# Editing a minibinder against lysine--tRNA ligase

The target was lysine--tRNA ligase from Bacillota.

Target sequence: MNSDVKDTFVKRSKVLSSIRKYLDSQGFMEVETPMLVSNAGGAAARPFETHFNALNEDLKLRISLELYLKRLIVGGMERVYEIGRVFRNEGLDTRHNPEFTLMELYQAYTDYHGMMDLTENLYRYVAKEVTGSEILTYGEHEMDLSKPFERITMVDAVKKYANVDFNEIHTAEEAKKLADEHHIEYEARHKKGDILNLFFEEYVEEHLIQPTFVMDHPV

Starting binder sequence: DDDDDDDDVRIRLKFKDPNGKIITLDFNVTENSNGFVFFSFPFEELLKMLMVIIFGIDDDEEEEEEE

Modelled complex:
Amino acid sequence: MNSDVKDTFVKRSKVLSSIRKYLDSQGFMEVETPMLVSNAGGAAARPFETHFNALNEDLKLRISLELYLKRLIVGGMERVYEIGRVFRNEGLDTRHNPEFTLMELYQAYTDYHGMMDLTENLYRYVAKEVTGSEILTYGEHEMDLSKPFERITMVDAVKKYANVDFNEIHTAEEAKKLADEHHIEYEARHKKGDILNLFFEEYVEEHLIQPTFVMDHPV
Amino acid sequence: DDDDDDDDVRIRLKFKDPNGKIITLDFNVTENSNGFVFFSFPFEELLKMLMVIIFGIDDDEEEEEEE
């Protein structure tokens, strides 16, 4: 193993350790829950199925961590997380790996703003612990994690950078006409939300030098 | 932001890396009326994002450096 590959493993290990240390400091308990389950809920995905010979039982590989984490919350834990493998038996048109690692957290007495707070503080903590600074230099840019991350909706971001208000656009046809005026290519199947995303990619993403939370509505 | 919780609100953390590539971490966030928050995200993407931000290690660089 050459020194560059070893250094990458060491760096990754430090980051992983710092993530756990931060969550511990915030009162989170790391748990491990079963992968083989009789009920594969907590997401809208098709499970892989298998057979447990000793009990002559059909079992499934879990598709999320949610069901068991919720049981722990009912049992009185207020802050839990798991980093674990999940398995989704997607259709032929999927491009995703059928197994992957999720991190799922449950926290009582908070909301999605609190989740953004937790995430940005995690990034600050890890940067400071690993490098000694919340201010990082890479390439020609400086990333200042000590400042609050911007929080903006997709609609507001497109309004800010493209001067287009998608709240005033009511149909896919209206959005496509606007995309034509802006020389943005789209597919016939695209809906208003898809067009909004194309405007975001064209006009907004180039400006996101600092970490930015982008909040959007379901398509 | 008190326009009633929208359990279907997607949250993405985005930034531009040193090569101009947009790095995104997607969050799935569910809230209930009791103030419980459940959120999940691809852990490898969180870790990759931190490696880029902190060390400037972008991608696995599988063909050019790890050979």

All structures and outcomes described here are computed predictions, plausible but unconfirmed by experiment.

## R12D and F43Y

The first candidate combined R12D in the binder's first strand with F43Y in its first helix, and it scored level with the starting design. D12 kept the backbone hydrogen bond to target V214, but reversing the charge removed the salt bridge to target D216. F43 had nestled among target L16, I83, T101, L102 and M103, whereas the more polar tyrosine retained only M103. Backbone bonds to target T101 and M103 also disappeared. The contacts do not explain why these losses cost so little, and neither edit was kept.

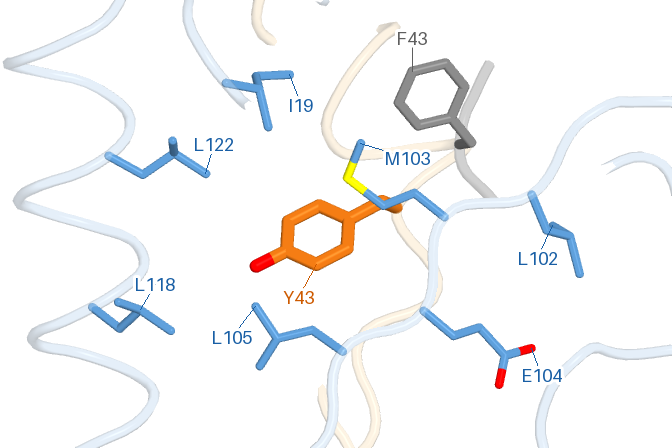
F43Y is shown near target L102, M103 and L122, with the old side chain gray, the new one orange and target residues blue. Dashes in these pictures mark polar contacts in a single prediction; the text counts only contacts that most of the models share.

## I11V

Shortening a first-strand side chain with I11V left predicted binding about the same. Both residues touched target M116 and F213, and valine exchanged target Y112 for M115. This hydrophobic patch appeared to accept either branched side chain, and I11 stayed.

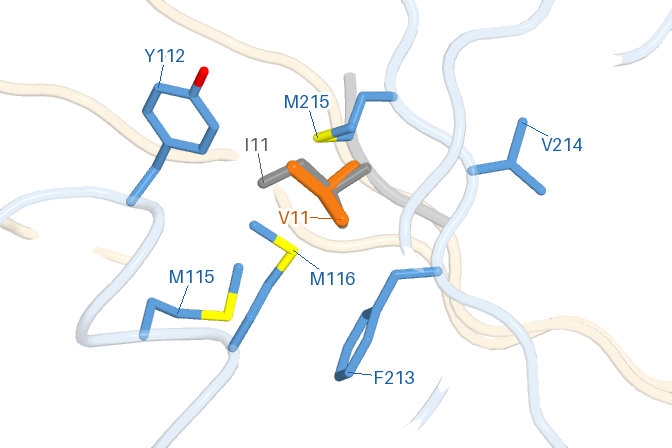
I11V is shown with target Y112, M115, M116 and F213.

## I53L

I53L, in the first helix, made no appreciable difference in silico. Leucine preserved the contacts with target Y123 and M143 and also reached L145, while binder K16 lost a hydrogen bond to target Y138. The two isomers probably covered this nonpolar surface similarly well. The edit was not carried forward.

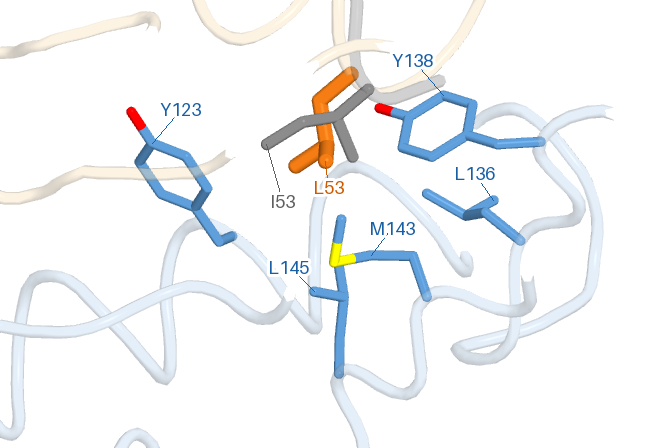
I53L appears beside target Y123, M143 and L145.

## L13F and F41R

With L13F in the first strand and F41R in the third, computed binding went down sharply. F13 retained leucine's contacts with target Y123, F149, P211 and F213, but not T212. R41 kept its backbone bond to target M103 while losing the ring's packing against target M103 and L105. A charge among nonpolar residues may have been costly, as may extra bulk at position 13, but neither edit was tested alone. Both were dropped.

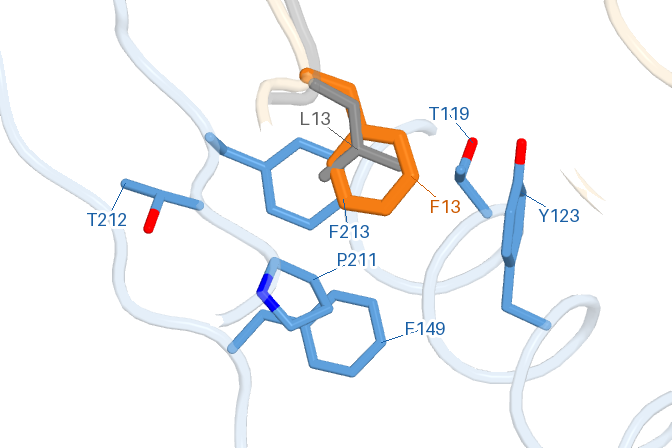
L13F is shown among target Y123, F149, P211 and F213.

## F43I

The helix edit F43I scored on a par with the starting design. The smaller isoleucine held the backbone bond to target T101 and still touched T101 and M103, but gave up target L16, I83 and L102. Binder L46 and L47 picked up target I19 and L16, respectively, which may have compensated. F43 remained in place.

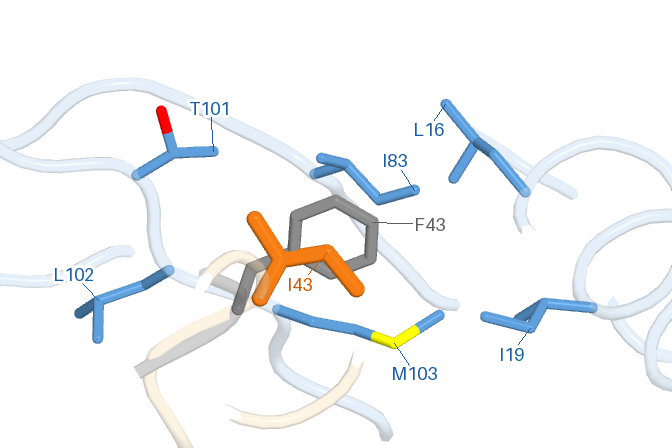
F43I is drawn with target L16, I83, T101 and M103.

## L25Y and L50A

A candidate carrying L25Y in the second strand and L50A in the first helix underperformed the starting design in silico. L25 had only grazed target Y123, and tyrosine found no lasting partner. L50 had lain against target V15, I19, Y123 and V126, of which alanine reached only Y123. Lost hydrophobic packing at position 50 seemed the likelier cause, although the edits were not separated. Neither was retained.

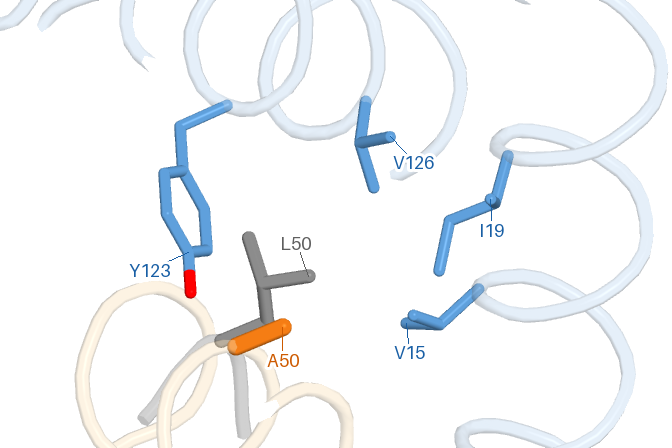
L50A is shown facing target V15, I19, Y123 and V126.

## E65Q

Predicted binding held steady when E65Q removed a charge from the second helix. Neither side chain made a persistent contact with the target, so there was probably little to gain or lose. The edit was set aside.

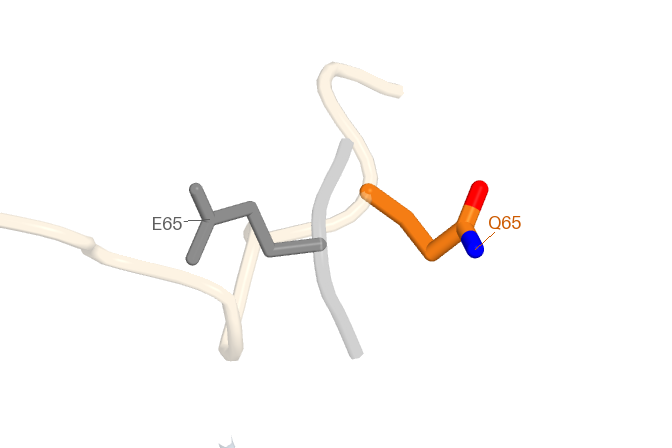
E65Q is shown with the old binder laid onto the new pose and no target residue near enough to draw.

## L13T

The first-strand edit L13T weakened predicted binding and was discarded. Threonine still met target Y123 and F213 but no longer reached F149, P211 or T212, and binder L50 lost touch with target V126. A short, polar side chain apparently suited this largely hydrophobic pocket less well than leucine did.

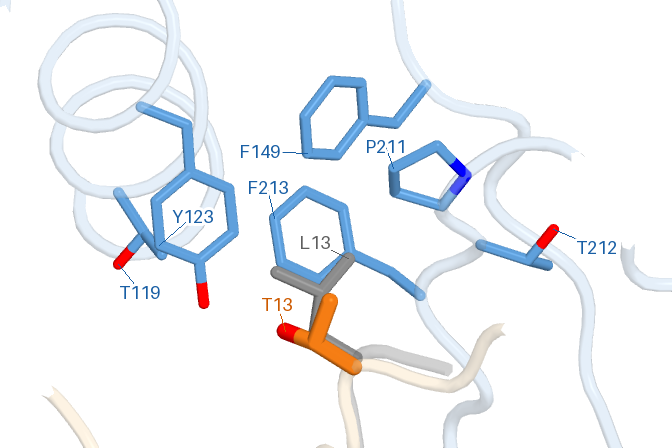
L13T appears among target Y123, F149, P211, T212 and F213.

## F27Q and F39T

Together, F27Q in the second strand and F39T in the third scored about the same as the starting design. Glutamine replaced the ring's packing against target T119 with a hydrogen bond. T39 preserved the backbone bond to target L105 and the contacts with target L105 and M115. Neither aromatic ring seemed essential, but the starting sequence remained the best design so far.

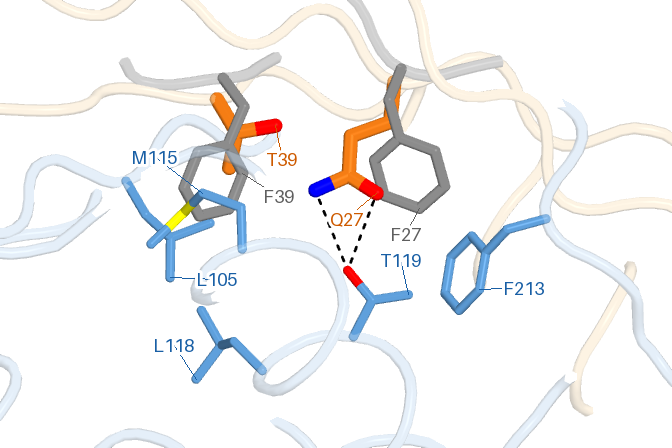
F27Q and F39T are shown with target L105, M115 and T119.

## F27W and V29M

Enlarging two second-strand residues with F27W and V29M gave a candidate that scored below the best design so far. Tryptophan rested against target F213 instead of T119, and methionine added target D111 and M115 to valine's contact with Y112. Nearby, binder E31 lost its contact with target D111 and its hydrogen bond to the backbone of target Y112. The added bulk may have displaced this end of the strand, though neither edit could be blamed alone. Both were rejected.

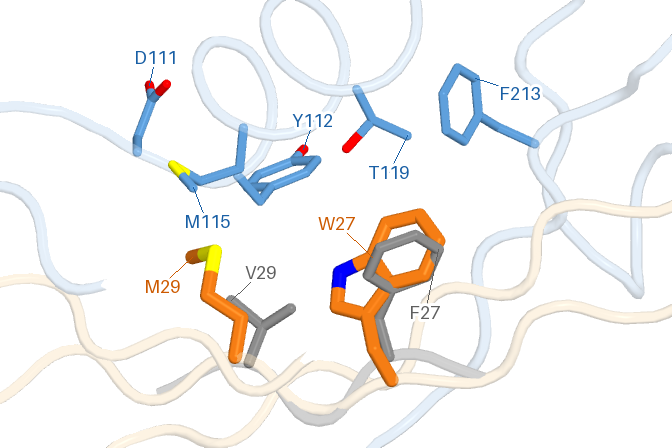
F27W and V29M are drawn beside target D111, Y112, M115, T119 and F213.

## V9Y and F39M

V9Y in the first strand and F39M in the third made predicted binding far stronger. V9 had scarcely reached target H217, whereas the larger tyrosine lay against target Y112, which binder I11 ceased to touch. M39 kept the backbone bond to target L105 and the contact with target M115, though not the ring's packing against L105. Binder F27 also shifted from target T119 to F213.

The new aromatic pairing may have helped, as may methionine's flexibility, but their contributions were not isolated. Both edits were carried forward in what became the best design so far.

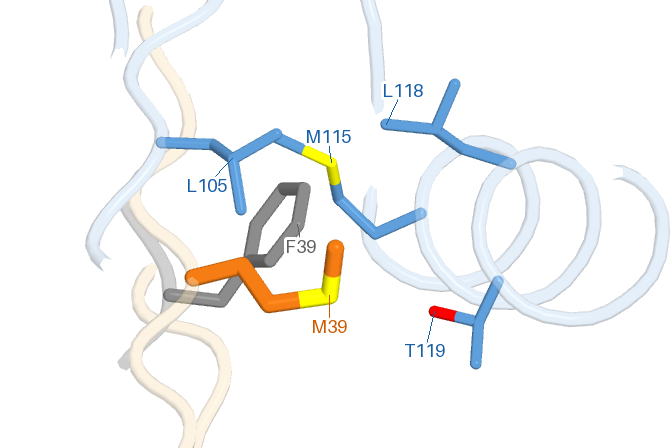
F39M is shown with target L105, M115, L118 and T119.

## G56N

Added to that design, the loop edit G56N left computed binding essentially unchanged. Glycine had only brushed target Y138, and asparagine formed no stable contact. Its amide apparently had no useful partner, and the edit was not kept.

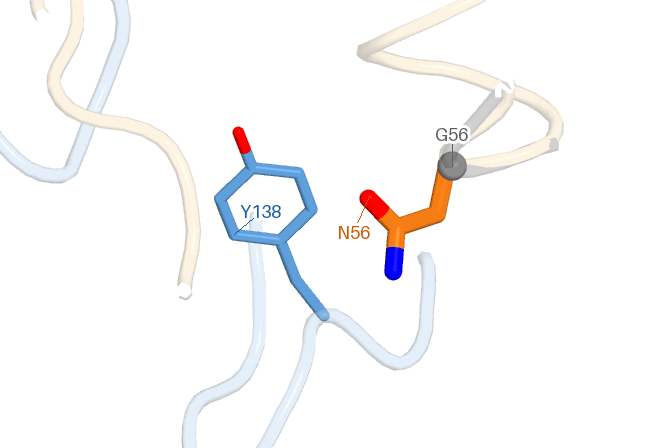
G56N is shown near target Y138.

## I57E

I57E, in the same loop, roughly matched the best design so far in silico. Faint contacts with target T8 and K11 gave way to a salt bridge with K11. Such pairs often contribute little when water competes for the charges, which may have applied here. I57 was retained.

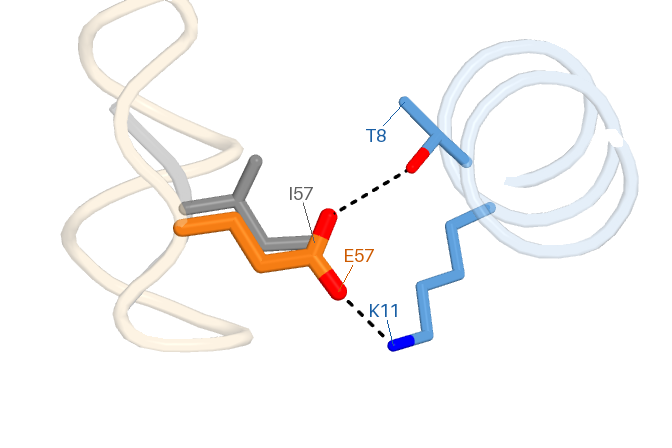
I57E appears alongside target T8 and K11.

## F41M

Computed binding went up with the third-strand edit F41M. Methionine kept the backbone bond and side-chain contact with target M103, while giving up the ring's contacts with target L105 and T119. Elsewhere, binder L46 reached target M103, binder D17 met target Y138, and binder N32 formed a hydrogen bond to target Y106.

A flexible, nonpolar side chain may have let the surrounding structure settle more favorably, without the charge that arginine had brought to this position. This candidate became the best design so far.

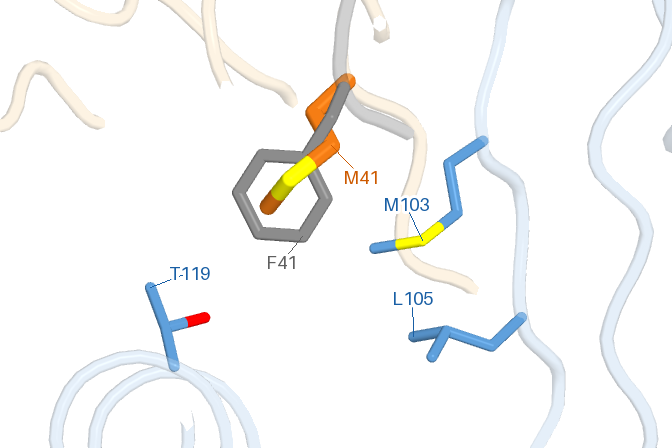
F41M is shown beside target M103, L105 and T119.

## K14Q and I57T

Pairing K14Q in the first strand with I57T in the loop produced no clear change in predicted binding. Glutamine lost the salt bridge to target E205, but kept the backbone bond to target T212 and the contacts with target F200 and L208, and added V214. Threonine lost isoleucine's contact with target T8. The salt bridge from binder R12 to target D216 also vanished, suggesting that these charge pairs were dispensable. Neither edit was adopted.

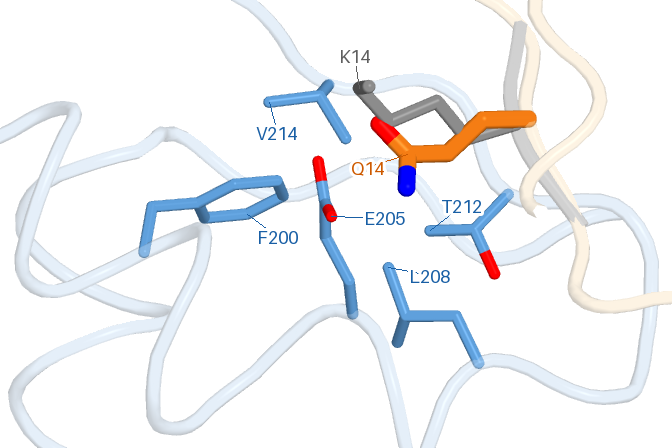
K14Q is drawn with target F200, E205, L208, T212 and V214.

## R12D

On its own, the first-strand edit R12D scored about even with the best design so far. Aspartate again lost the salt bridge to target D216 and kept the backbone bond to target V214, this time also touching and hydrogen bonding to target H217. Backbone pairing probably mattered more here than charge. The edit was not kept.

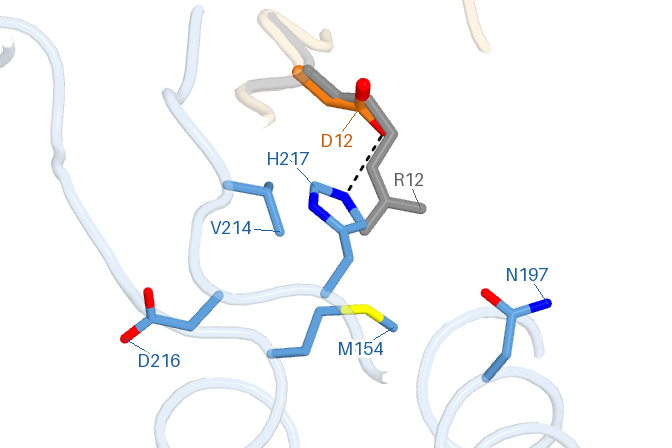
R12D is shown near target V214, D216 and H217.

## The design with V9Y, F39M and F41M

The best design overall carried V9Y, F39M and F41M. It scored far above the starting design, and its interface was predicted with confidence.

Final binder sequence: DDDDDDDDYRIRLKFKDPNGKIITLDFNVTENSNGFVFMSMPFEELLKMLMVIIFGIDDDEEEEEEE

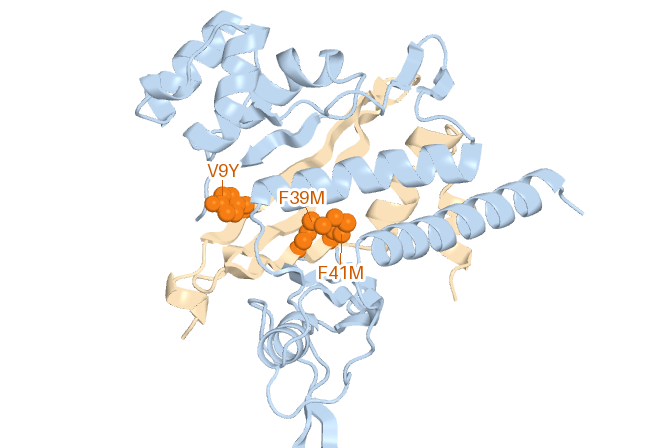
The whole complex is shown with the target pale blue, the binder pale orange and the side chains changed by V9Y, F39M and F41M as orange spheres.

## What this target wants from a binder

The predictions favor a binder that pairs its strands with the target's and covers the adjoining hydrophobic surfaces. In the final model, binder positions 10, 12, 14 and 16 made backbone bonds to target D216, V214, T212 and L208. Binder positions 35, 37, 39, 41 and 43 did the same along the target stretch from Y109 to T101.

Among binder side chains, the predictions favor leucine at 13, in the pocket around target Y123, F149 and F213, and methionine at 41, against target M103. They also favor tyrosine at 9, beside target Y112, in combination with methionine at 39, beside target M115. A substantial nonpolar residue at 50 is probably useful, while positions 11, 43 and 53 accepted other hydrophobic side chains. Changing the charge at 12, 14, 57 or 65 made little computed difference.

The clearest thing to avoid is a small, polar residue at 13. The pairs L13F with F41R, L25Y with L50A, and F27W with V29M also weakened predicted binding. More tentatively, they argue against placing a charge in the hydrophobic interface, trimming the helix's nonpolar face or crowding the second strand.